Editing a minibinder against general stress protein 26

The target was general stress protein 26 from the bacterial family Chitinophagaceae, and the sequence used may represent one domain of it. The binding site spanned several strands and the neighbouring helices and loops, mixing hydrophobic side chains with a few positively charged ones.

Target sequence: MEKNLHSAEAVAKYKSLVSAIGTCMFTTSGESGHHASRPMAIVDVDDDANTWFFTSLNSEKIKDIRNDQDVAMIFAHPGKEIYVDVKGRAAIITDRATMESKWNPIVKVWFPEGVDSPDICLLKVKTDEAHYWDSDSSKMMQAFKMLASVVTGQNLVKGVHGDLNL

The starting design was a minibinder of 63 residues with three helices: HKSSSDRKKDIMQKLQAAQAIIDVPKYVLPDDDSDDGVKKVKKEAKKILDKYGYDESFLEDLF

Predicted starting complex, target first:
Amino acid sequence: MEKNLHSAEAVAKYKSLVSAIGTCMFTTSGESGHHASRPMAIVDVDDDANTWFFTSLNSEKIKDIRNDQDVAMIFAHPGKEIYVDVKGRAAIITDRATMESKWNPIVKVWFPEGVDSPDICLLKVKTDEAHYWDSDSSKMMQAFKMLASVVTGQNLVKGVHGDLNL
Amino acid sequence: HKSSSDRKKDIMQKLQAAQAIIDVPKYVLPDDDSDDGVKKVKKEAKKILDKYGYDESFLEDLF
Repeated sequence: MEKNLHSAEAVAKYKSLVSAIGTCMFTTSGESGHHASRPMAIVDVDDDANTWFFTSLNSEKIKDIRNDQDVAMIFAHPGKEIYVDVKGRAAIITDRATMESKWNPIVKVWFPEGVDSPDICLLKVKTDEAHYWDSDSSKMMQAFKMLASVVTGQNLVKGVHGDLNL
Repeated sequence: HKSSSDRKKDIMQKLQAAQAIIDVPKYVLPDDDSDDGVKKVKKEAKKILDKYGYDESFLEDLF
């Protein structure tokens, strides 16, 4: 039962912070332990704390994700000292109905044929663990450490600030 | 190379540029879905890249 230290409040806070920031450094793992990071813009954050992106099937990030679905996202608010550090697992979604449900006209700039674009896909990142810093309340950051992996440990906490470069 | 403070500033600058670029379609595109609207958004994005000192490879990763 067990991992319900996080609550509807924690999910609502995650959605609020991540949506307010809107962009992250998205880190993927390639073969031989190679890591790559790039800025990416979200299209949605859902009520299960999944974070959604449109991207290209031809991108290096997709090649990496097919090899290793473990990803990291760092959201940093440009005007406030608010940060969210996320560990998750990415799934590649090409189902047309799902892509239509997440469609945003802004995406048309990058995918002119819409959901009919031959290389368009969604990335769905399921959150395994998230930690955040909020300059308005450091105690809120402690409360939200209860995310999915709190009981498992110190390895993830010690990596929160950690450098993801190789 | 750089201190951890300098690396934090570099990351924040990249995220600021990314945010500015993704916001362009919000004030350009809703009034103009045509090829001209797409060109205007891309032109504005290039101005933002120039302001931050990045090249077009920045855009290729953003989506």

Every structure here came from a model, and every effect on binding was predicted from those structures rather than measured. Each candidate was made from the best design so far, which I will call the template.

The first candidate carried Phe63→Met at the binder's C-terminus, and the modelled interface improved. Phenylalanine had rested against the target's Trp110. Methionine kept that contact and also reached the target's Val43 and Phe54, with backbone hydrogen bonds to Thr55 and Lys61. Binder residues Leu59 and Leu62 gained contacts with Trp110 too. A flexible hydrophobic chain probably fitted this recess more easily than a rigid ring. This candidate became the template.

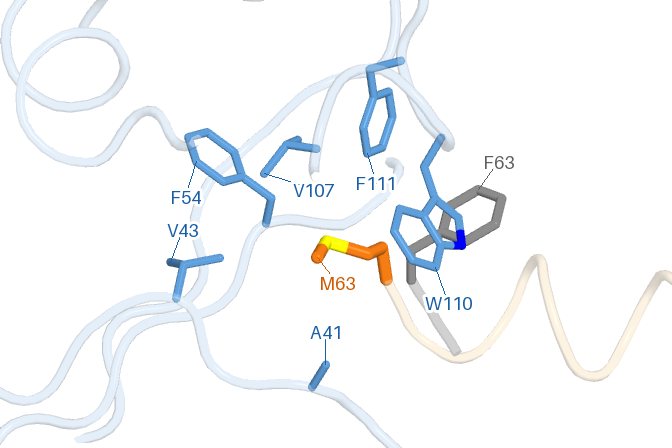
Phe63→Met is shown with the old side chain in gray, the new one in orange and target residues, including Val43, Phe54 and Trp110, in blue. Each close-up shows one of several predicted models, with close polar atoms joined by dashes; the description keeps to bonds found in a majority of the models.

Ser4→Glu, near the start of the binder's first helix, left the prediction about where it was. Neither side chain made a lasting contact with the target, so the added charge had no evident partner. The template kept its serine.

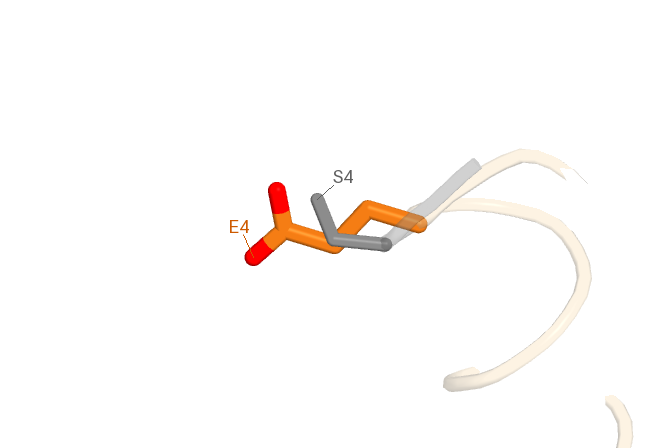
Ser4→Glu is shown, with no target residue close enough to draw.

With Tyr54→Leu, in the loop before the binder's third helix, the candidate came out far behind in the prediction. The tyrosine had no regular contact with the target, yet the model could not place the edited binder reliably. Interface contacts did not explain this, although the ring may have supported the binder's own fold.

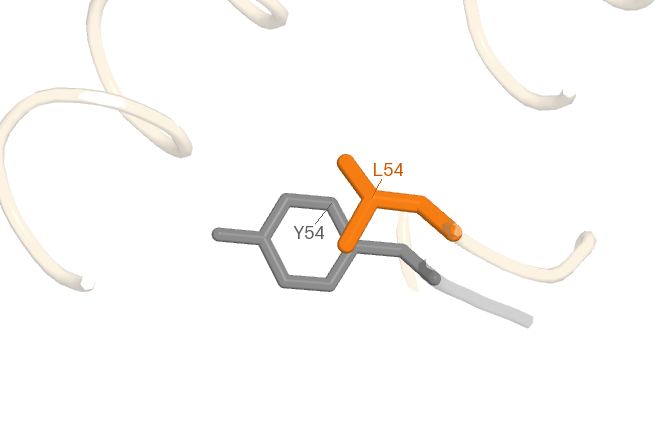
Tyr54→Leu appears without any target residue in drawing range.

The next candidate combined Leu15→Phe and Leu62→Phe, and it was a much poorer predicted binder. In the first helix, Leu15 had lain against the target's Cys24 and Met25. In the third, Leu62 had touched the target's Pro39, Met40 and Trp110 and shared a backbone hydrogen bond with Ala41. No dependable pose emerged after the edits. The rings may have been too bulky against these strands, but this pair could not show which was responsible.

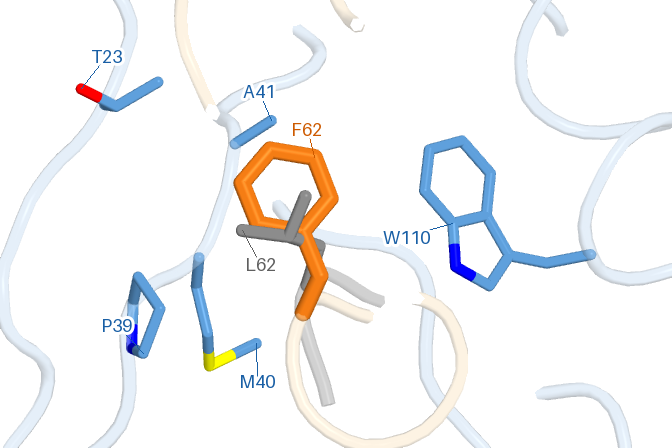
Leu62→Phe is shown among the target's Thr23, Pro39, Met40, Ala41 and Trp110.

Met12→Leu together with Leu59→Tyr made the design far less likely to bind, by the model. The binder's Met12 had met the target's Pro78 from the first helix, while Leu59, in the third, had leaned on the target's Trp110 and made a backbone hydrogen bond to it. The new binding position was again uncertain. Lost reach at position 12 or a larger, more polar group at 59 could have disturbed the fit. Neither edit was kept.

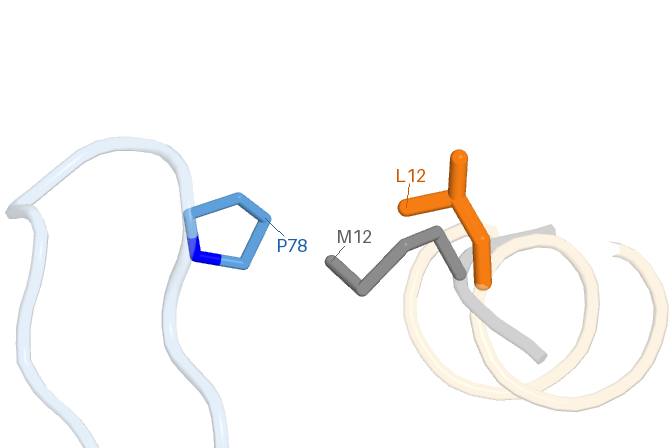
Met12→Leu is shown beside the target's Pro78, with the variant laid onto the earlier design's pose.

Pro25→Ala, late in the binder's first helix, improved the modelled interface greatly. Both residues touched the target's Ile106, so the differences in contact lay elsewhere. The binder's Lys14 now reached the target's Met25, and its Leu29 settled against the target's Pro105 and Ile106, although binder residues Val38 and Leu62 lost touch with Val109 and Met40, respectively. Proline lacks the backbone amide hydrogen that helices use for hydrogen bonding, whereas alanine suits a helix well. A more regular helix plausibly presented the surrounding residues better. The alanine was carried forward.

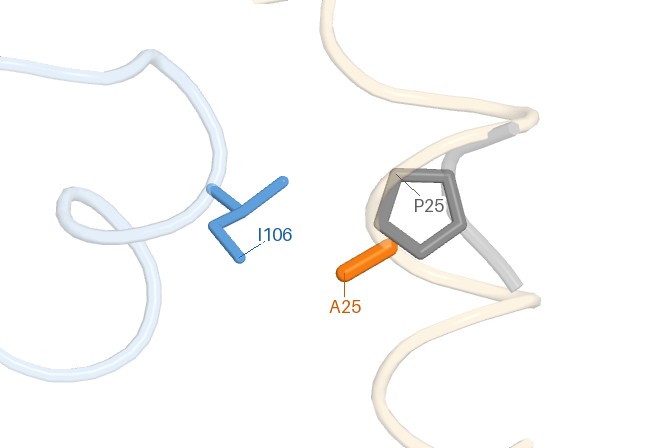
Pro25→Ala is shown next to the target's Ile106.

A candidate with Asp61→Ile and Leu62→Lys, both in the third helix, was expected to be a weaker binder. Position 61 left the target's Arg38 for Val109 and Trp110. Lysine at 62 gave up leucine's hydrophobic contacts and its backbone bond to the target's Ala41, and only grazed Asp119. The binder shifted, and its Glu60 gained a salt bridge to the target's Lys61, while its Met63 lost the target's Phe54 and Thr55. Putting a charge in a hydrophobic seat was a likely cost, though the two edits were not separated.

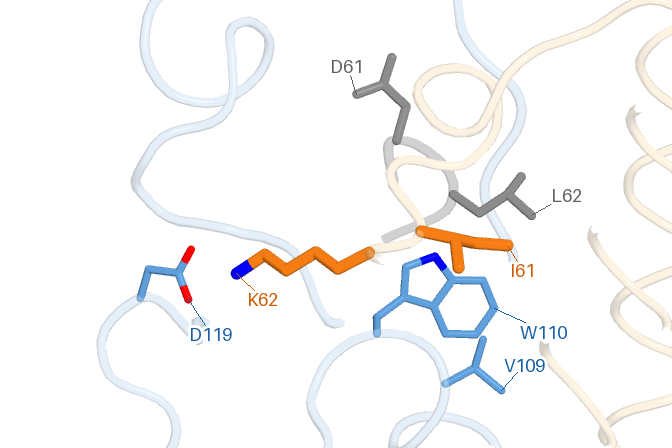
Asp61→Ile and Leu62→Lys are shown with the target's Val109, Trp110 and Asp119, the old binder laid onto the new pose.

Ser4→Glu came up again on the current template and made no real difference to the prediction. Position 4 still had no steady partner on the target, and the edit was dropped.

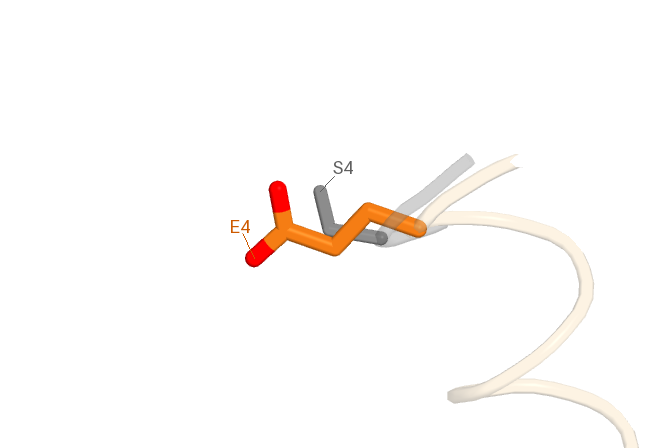
Ser4→Glu is seen with no target residue near enough to include.

Ile22→Met in the first helix, paired with Leu29→Ala in the following loop, came out ahead in the prediction. Isoleucine had touched the target's Ala41 and Ile106, and methionine kept Ala41 while exchanging Ile106 for Trp110. Alanine at 29 gave up leucine's contacts with the target's Pro105 and Ile106, but the loop engaged differently. The binder's Pro30 met Ile106, its Asp32 hydrogen-bonded to the target's Trp103, and a backbone hydrogen bond to the target's Lys108 passed from Asp33 to Asp31. Methionine's reach, the rearranged loop or both may have helped. Both edits entered the template.

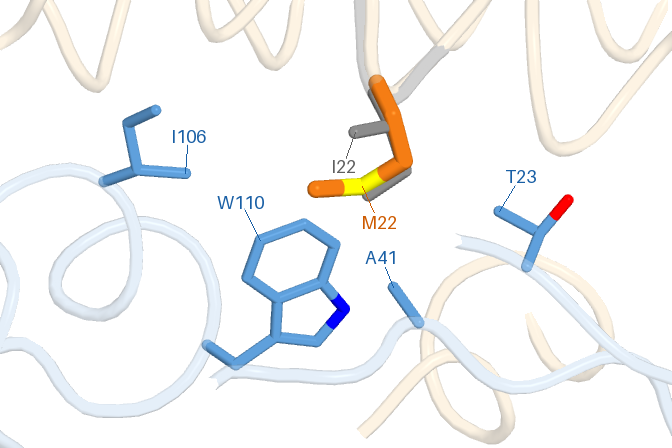
Ile22→Met is shown among the target's Thr23, Ala41, Ile106 and Trp110.

In that same binder loop, Asp32→Trp gave a poorer predicted binder. Aspartate had touched the target's Pro105 and bonded to Trp103. Tryptophan spread over Pro105, Ile106 and Val109, but the bond to Trp103 disappeared, as did the backbone bonds from the binder's Asp31 and Ser34 to the target's Lys108. Extra hydrophobic contact apparently did not repay the loss of these polar links.

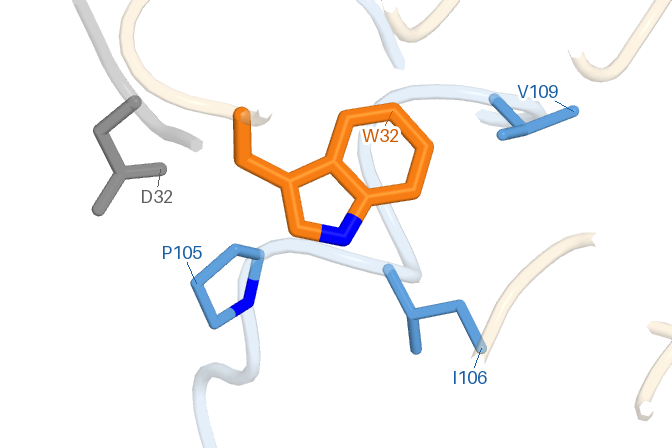
Asp32→Trp is shown against the target's Pro105, Ile106 and Val109, with the old binder laid onto the new pose.

Another candidate with Ser4→Glu finished about level with the template in the prediction. As before, neither residue engaged the target, and serine stayed.

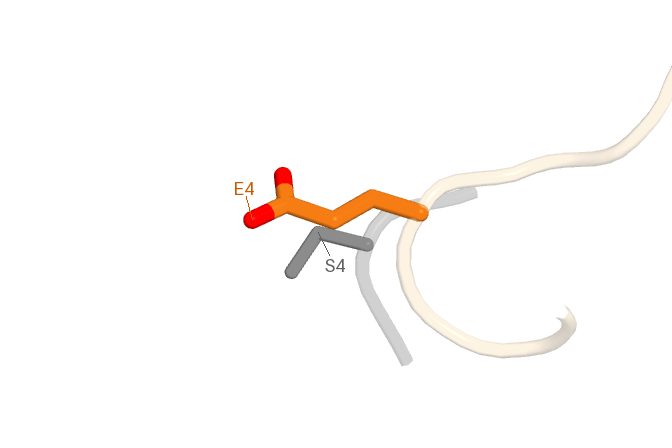
Ser4→Glu is pictured with no target residue close enough to appear.

Arg7→Glu, one turn along the first helix, left predicted binding essentially unchanged. The edit reversed a charge, but neither side chain held on to the target, which probably explained the indifference. It was not adopted.

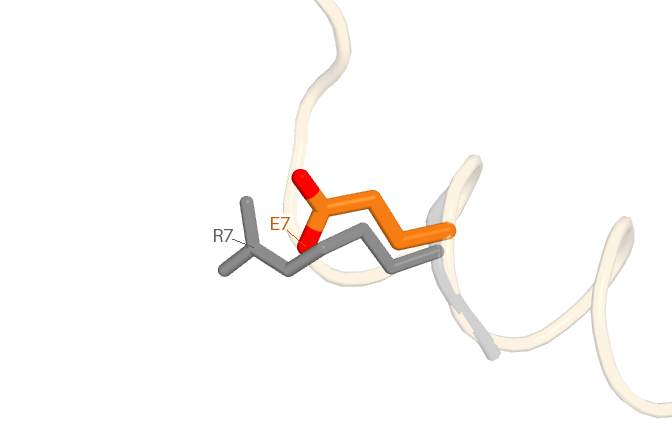
Arg7→Glu is shown, with the target too distant to draw.

With Asp33→Thr in the binder's loop, the modelled interface deteriorated. Aspartate had only brushed the target's Lys108, whereas threonine made a backbone hydrogen bond to it and touched Pro105. However, the binder's Pro30, Asp31 and Asp32 lost their respective links to the target's Ile106, Lys108 and Trp103. One residue's gain seemed to come at the expense of the loop's overall arrangement.

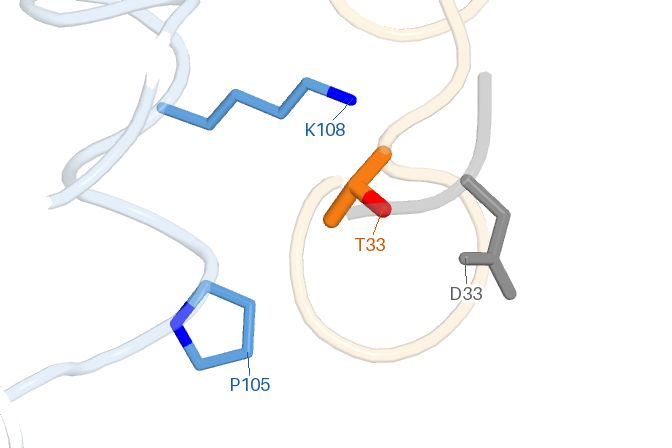
Asp33→Thr is shown near the target's Pro105 and Lys108, with the old binder laid onto the new pose.

The candidate carrying Ile11→Tyr in the first helix was expected to be a much weaker binder. Both residues lay against the target's Met25, and the binder's Ala18 and Gln19 gained contacts with the target's Pro39 and Thr23. Farther away, the same three loop links from binder positions 30 to 32 were lost. The larger ring may have nudged the helix and displaced the loop beyond it.

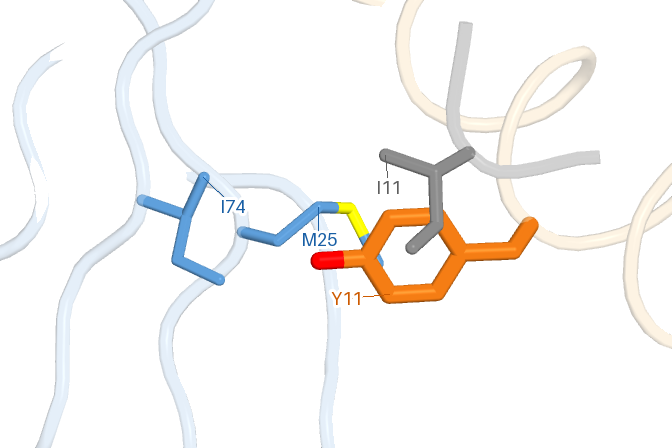
Ile11→Tyr is shown beside the target's Met25 and Ile74.

Ala25→Gly put the design far behind in the prediction. Without its methyl group, binder position 25 scarcely reached the target's Ile106. Those three loop links went again, despite new contacts from the binder's Lys14 and Met22 to the target's Pro39 and Ile106. Glycine is very flexible and proline very constrained, but both tend to destabilize helices, so helix stability could explain why alanine was favored over each.

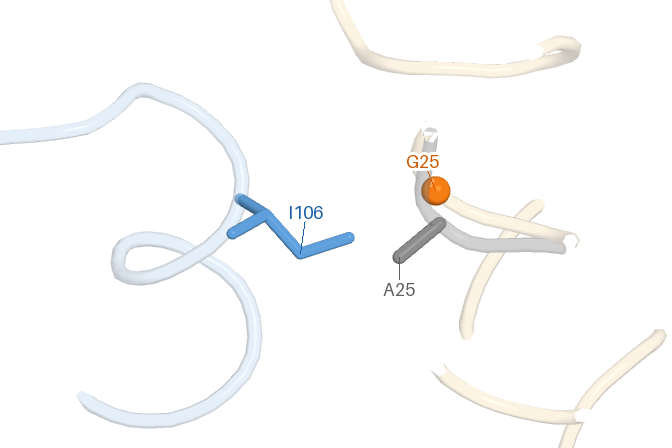
Ala25→Gly is shown alongside the target's Ile106.

After Gln16→Glu in the first helix, the design was about as likely to bind as before, by the model. These similarly sized side chains both just skimmed the target's Pro78, so the charge presumably had little to gain or disturb. Glutamine remained in the template.

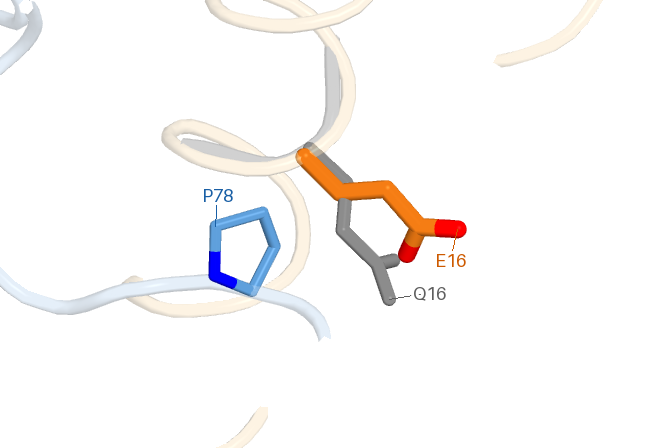
Gln16→Glu is shown near the target's Pro78.

Combining Arg7→Glu with Lys8→Val produced no appreciable change in the modelled interface. Two positive charges left the binder's first helix, but neither position had a persistent target contact before or after. The template stayed as it was.

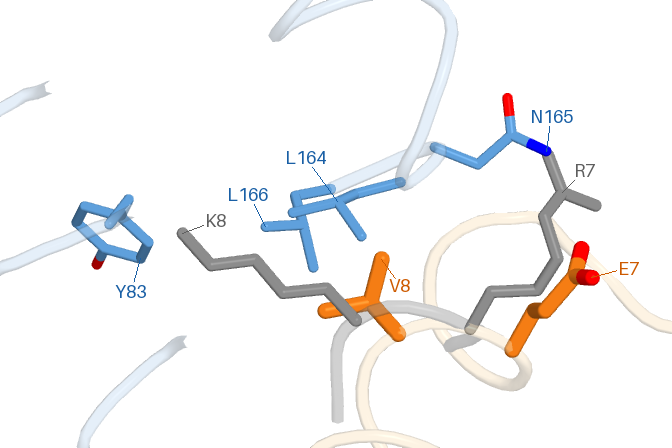
Arg7→Glu and Lys8→Val are shown with the target's Tyr83, Leu164, Asn165 and Leu166.

Leu62→Phe, this time alone, made a far poorer predicted binder. The ring still touched the target's Pro39, Met40 and Trp110, but the backbone bond to Ala41 was gone. The binder's Leu59 also stopped resting on Trp110, and its Asp31 and Ser34 lost their bonds to the target's Lys108. The added bulk probably held the binder's backbone away from the strand. This edit could therefore have accounted for the earlier result with Leu15→Phe, whose own effect remained unknown.

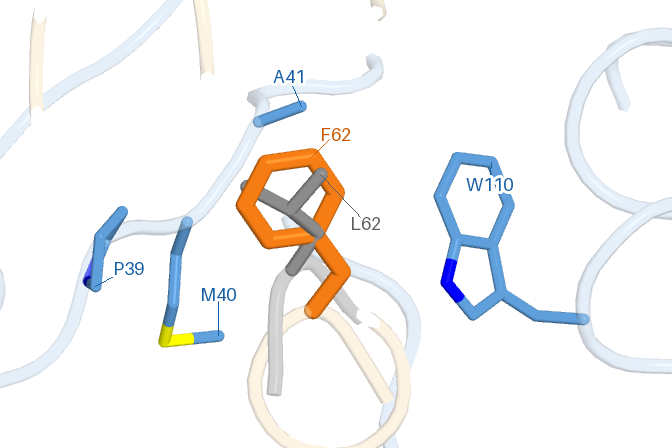
Leu62→Phe is shown with the target's Pro39, Met40, Ala41 and Trp110.

Gln19→Tyr in the first helix and Lys42→Ile in the second together made the design less likely to bind, by the model. Tyrosine kept glutamine's contact with the target's Pro78 and added His77. Isoleucine, though, hardly reached the target's Val109, on which the lysine had rested. Lysine's long carbon chain can provide hydrophobic contact, and losing it may have mattered, but neither edit was tried alone.

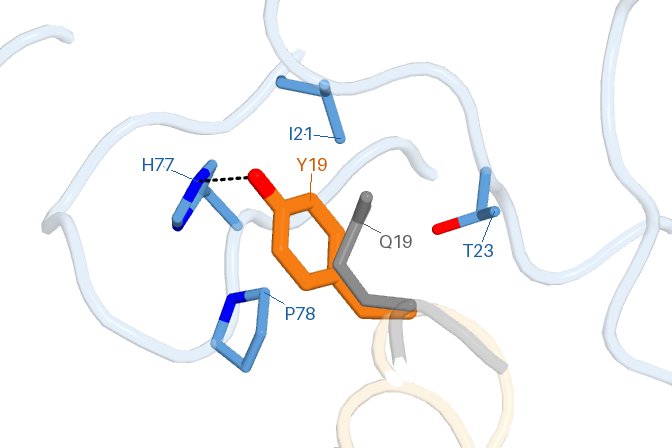
Gln19→Tyr is shown among the target's Ile21, Thr23, His77 and Pro78.

The best design overall carried Phe63→Met, Pro25→Ala, Ile22→Met and Leu29→Ala. It came out far ahead of the starting design in the prediction, with a confidently modelled interface.

Its sequence was: HKSSSDRKKDIMQKLQAAQAIMDVAKYVAPDDDSDDGVKKVKKEAKKILDKYGYDESFLEDLM

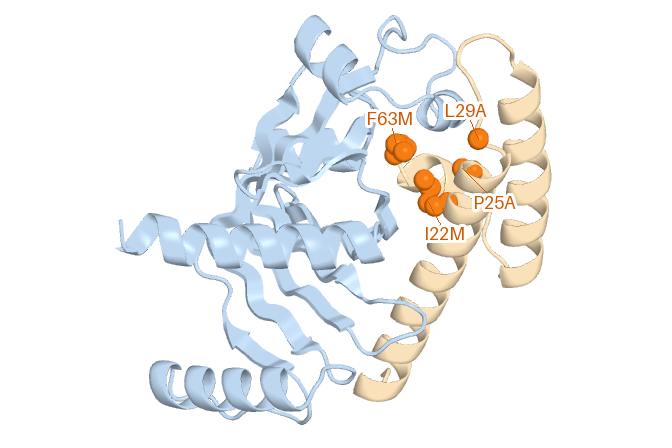
The whole final complex is shown with the target in pale blue, the binder in pale orange and the side chains that differ from the start as orange spheres.

The predictions favored a binder that surrounded the target's Trp110 with non-aromatic hydrophobic side chains, supplied here by Met22, Leu59, Leu62 and Met63. Methionine at 63 reached the target's Val43 and Phe54, and leucine at 62 allowed a backbone bond to the target's Ala41. Along the first helix, the binder's Ile11 and Leu15 covered the target's Met25, while position 25 did best with a small, helix-forming alanine against the target's Ile106. The second helix covered the target's Val109 with Val38, Val41 and Lys42, and offered Asp35 as a salt bridge partner for the target's Lys108.

The predictions also favored keeping the binder's loop from Pro30 to Ser34, with its aspartates and its hydrogen bonds to the target's Trp103 and Lys108. They argued against aromatic replacements at binder positions 11, 32 and 62, proline or glycine at 25, threonine at 33, and leucine in place of Tyr54. Charge changes at positions 4, 7, 8 and 16 offered little. An extra local contact was generally no predicted bargain when the hydrogen bonds of the loop or the third helix were lost with it.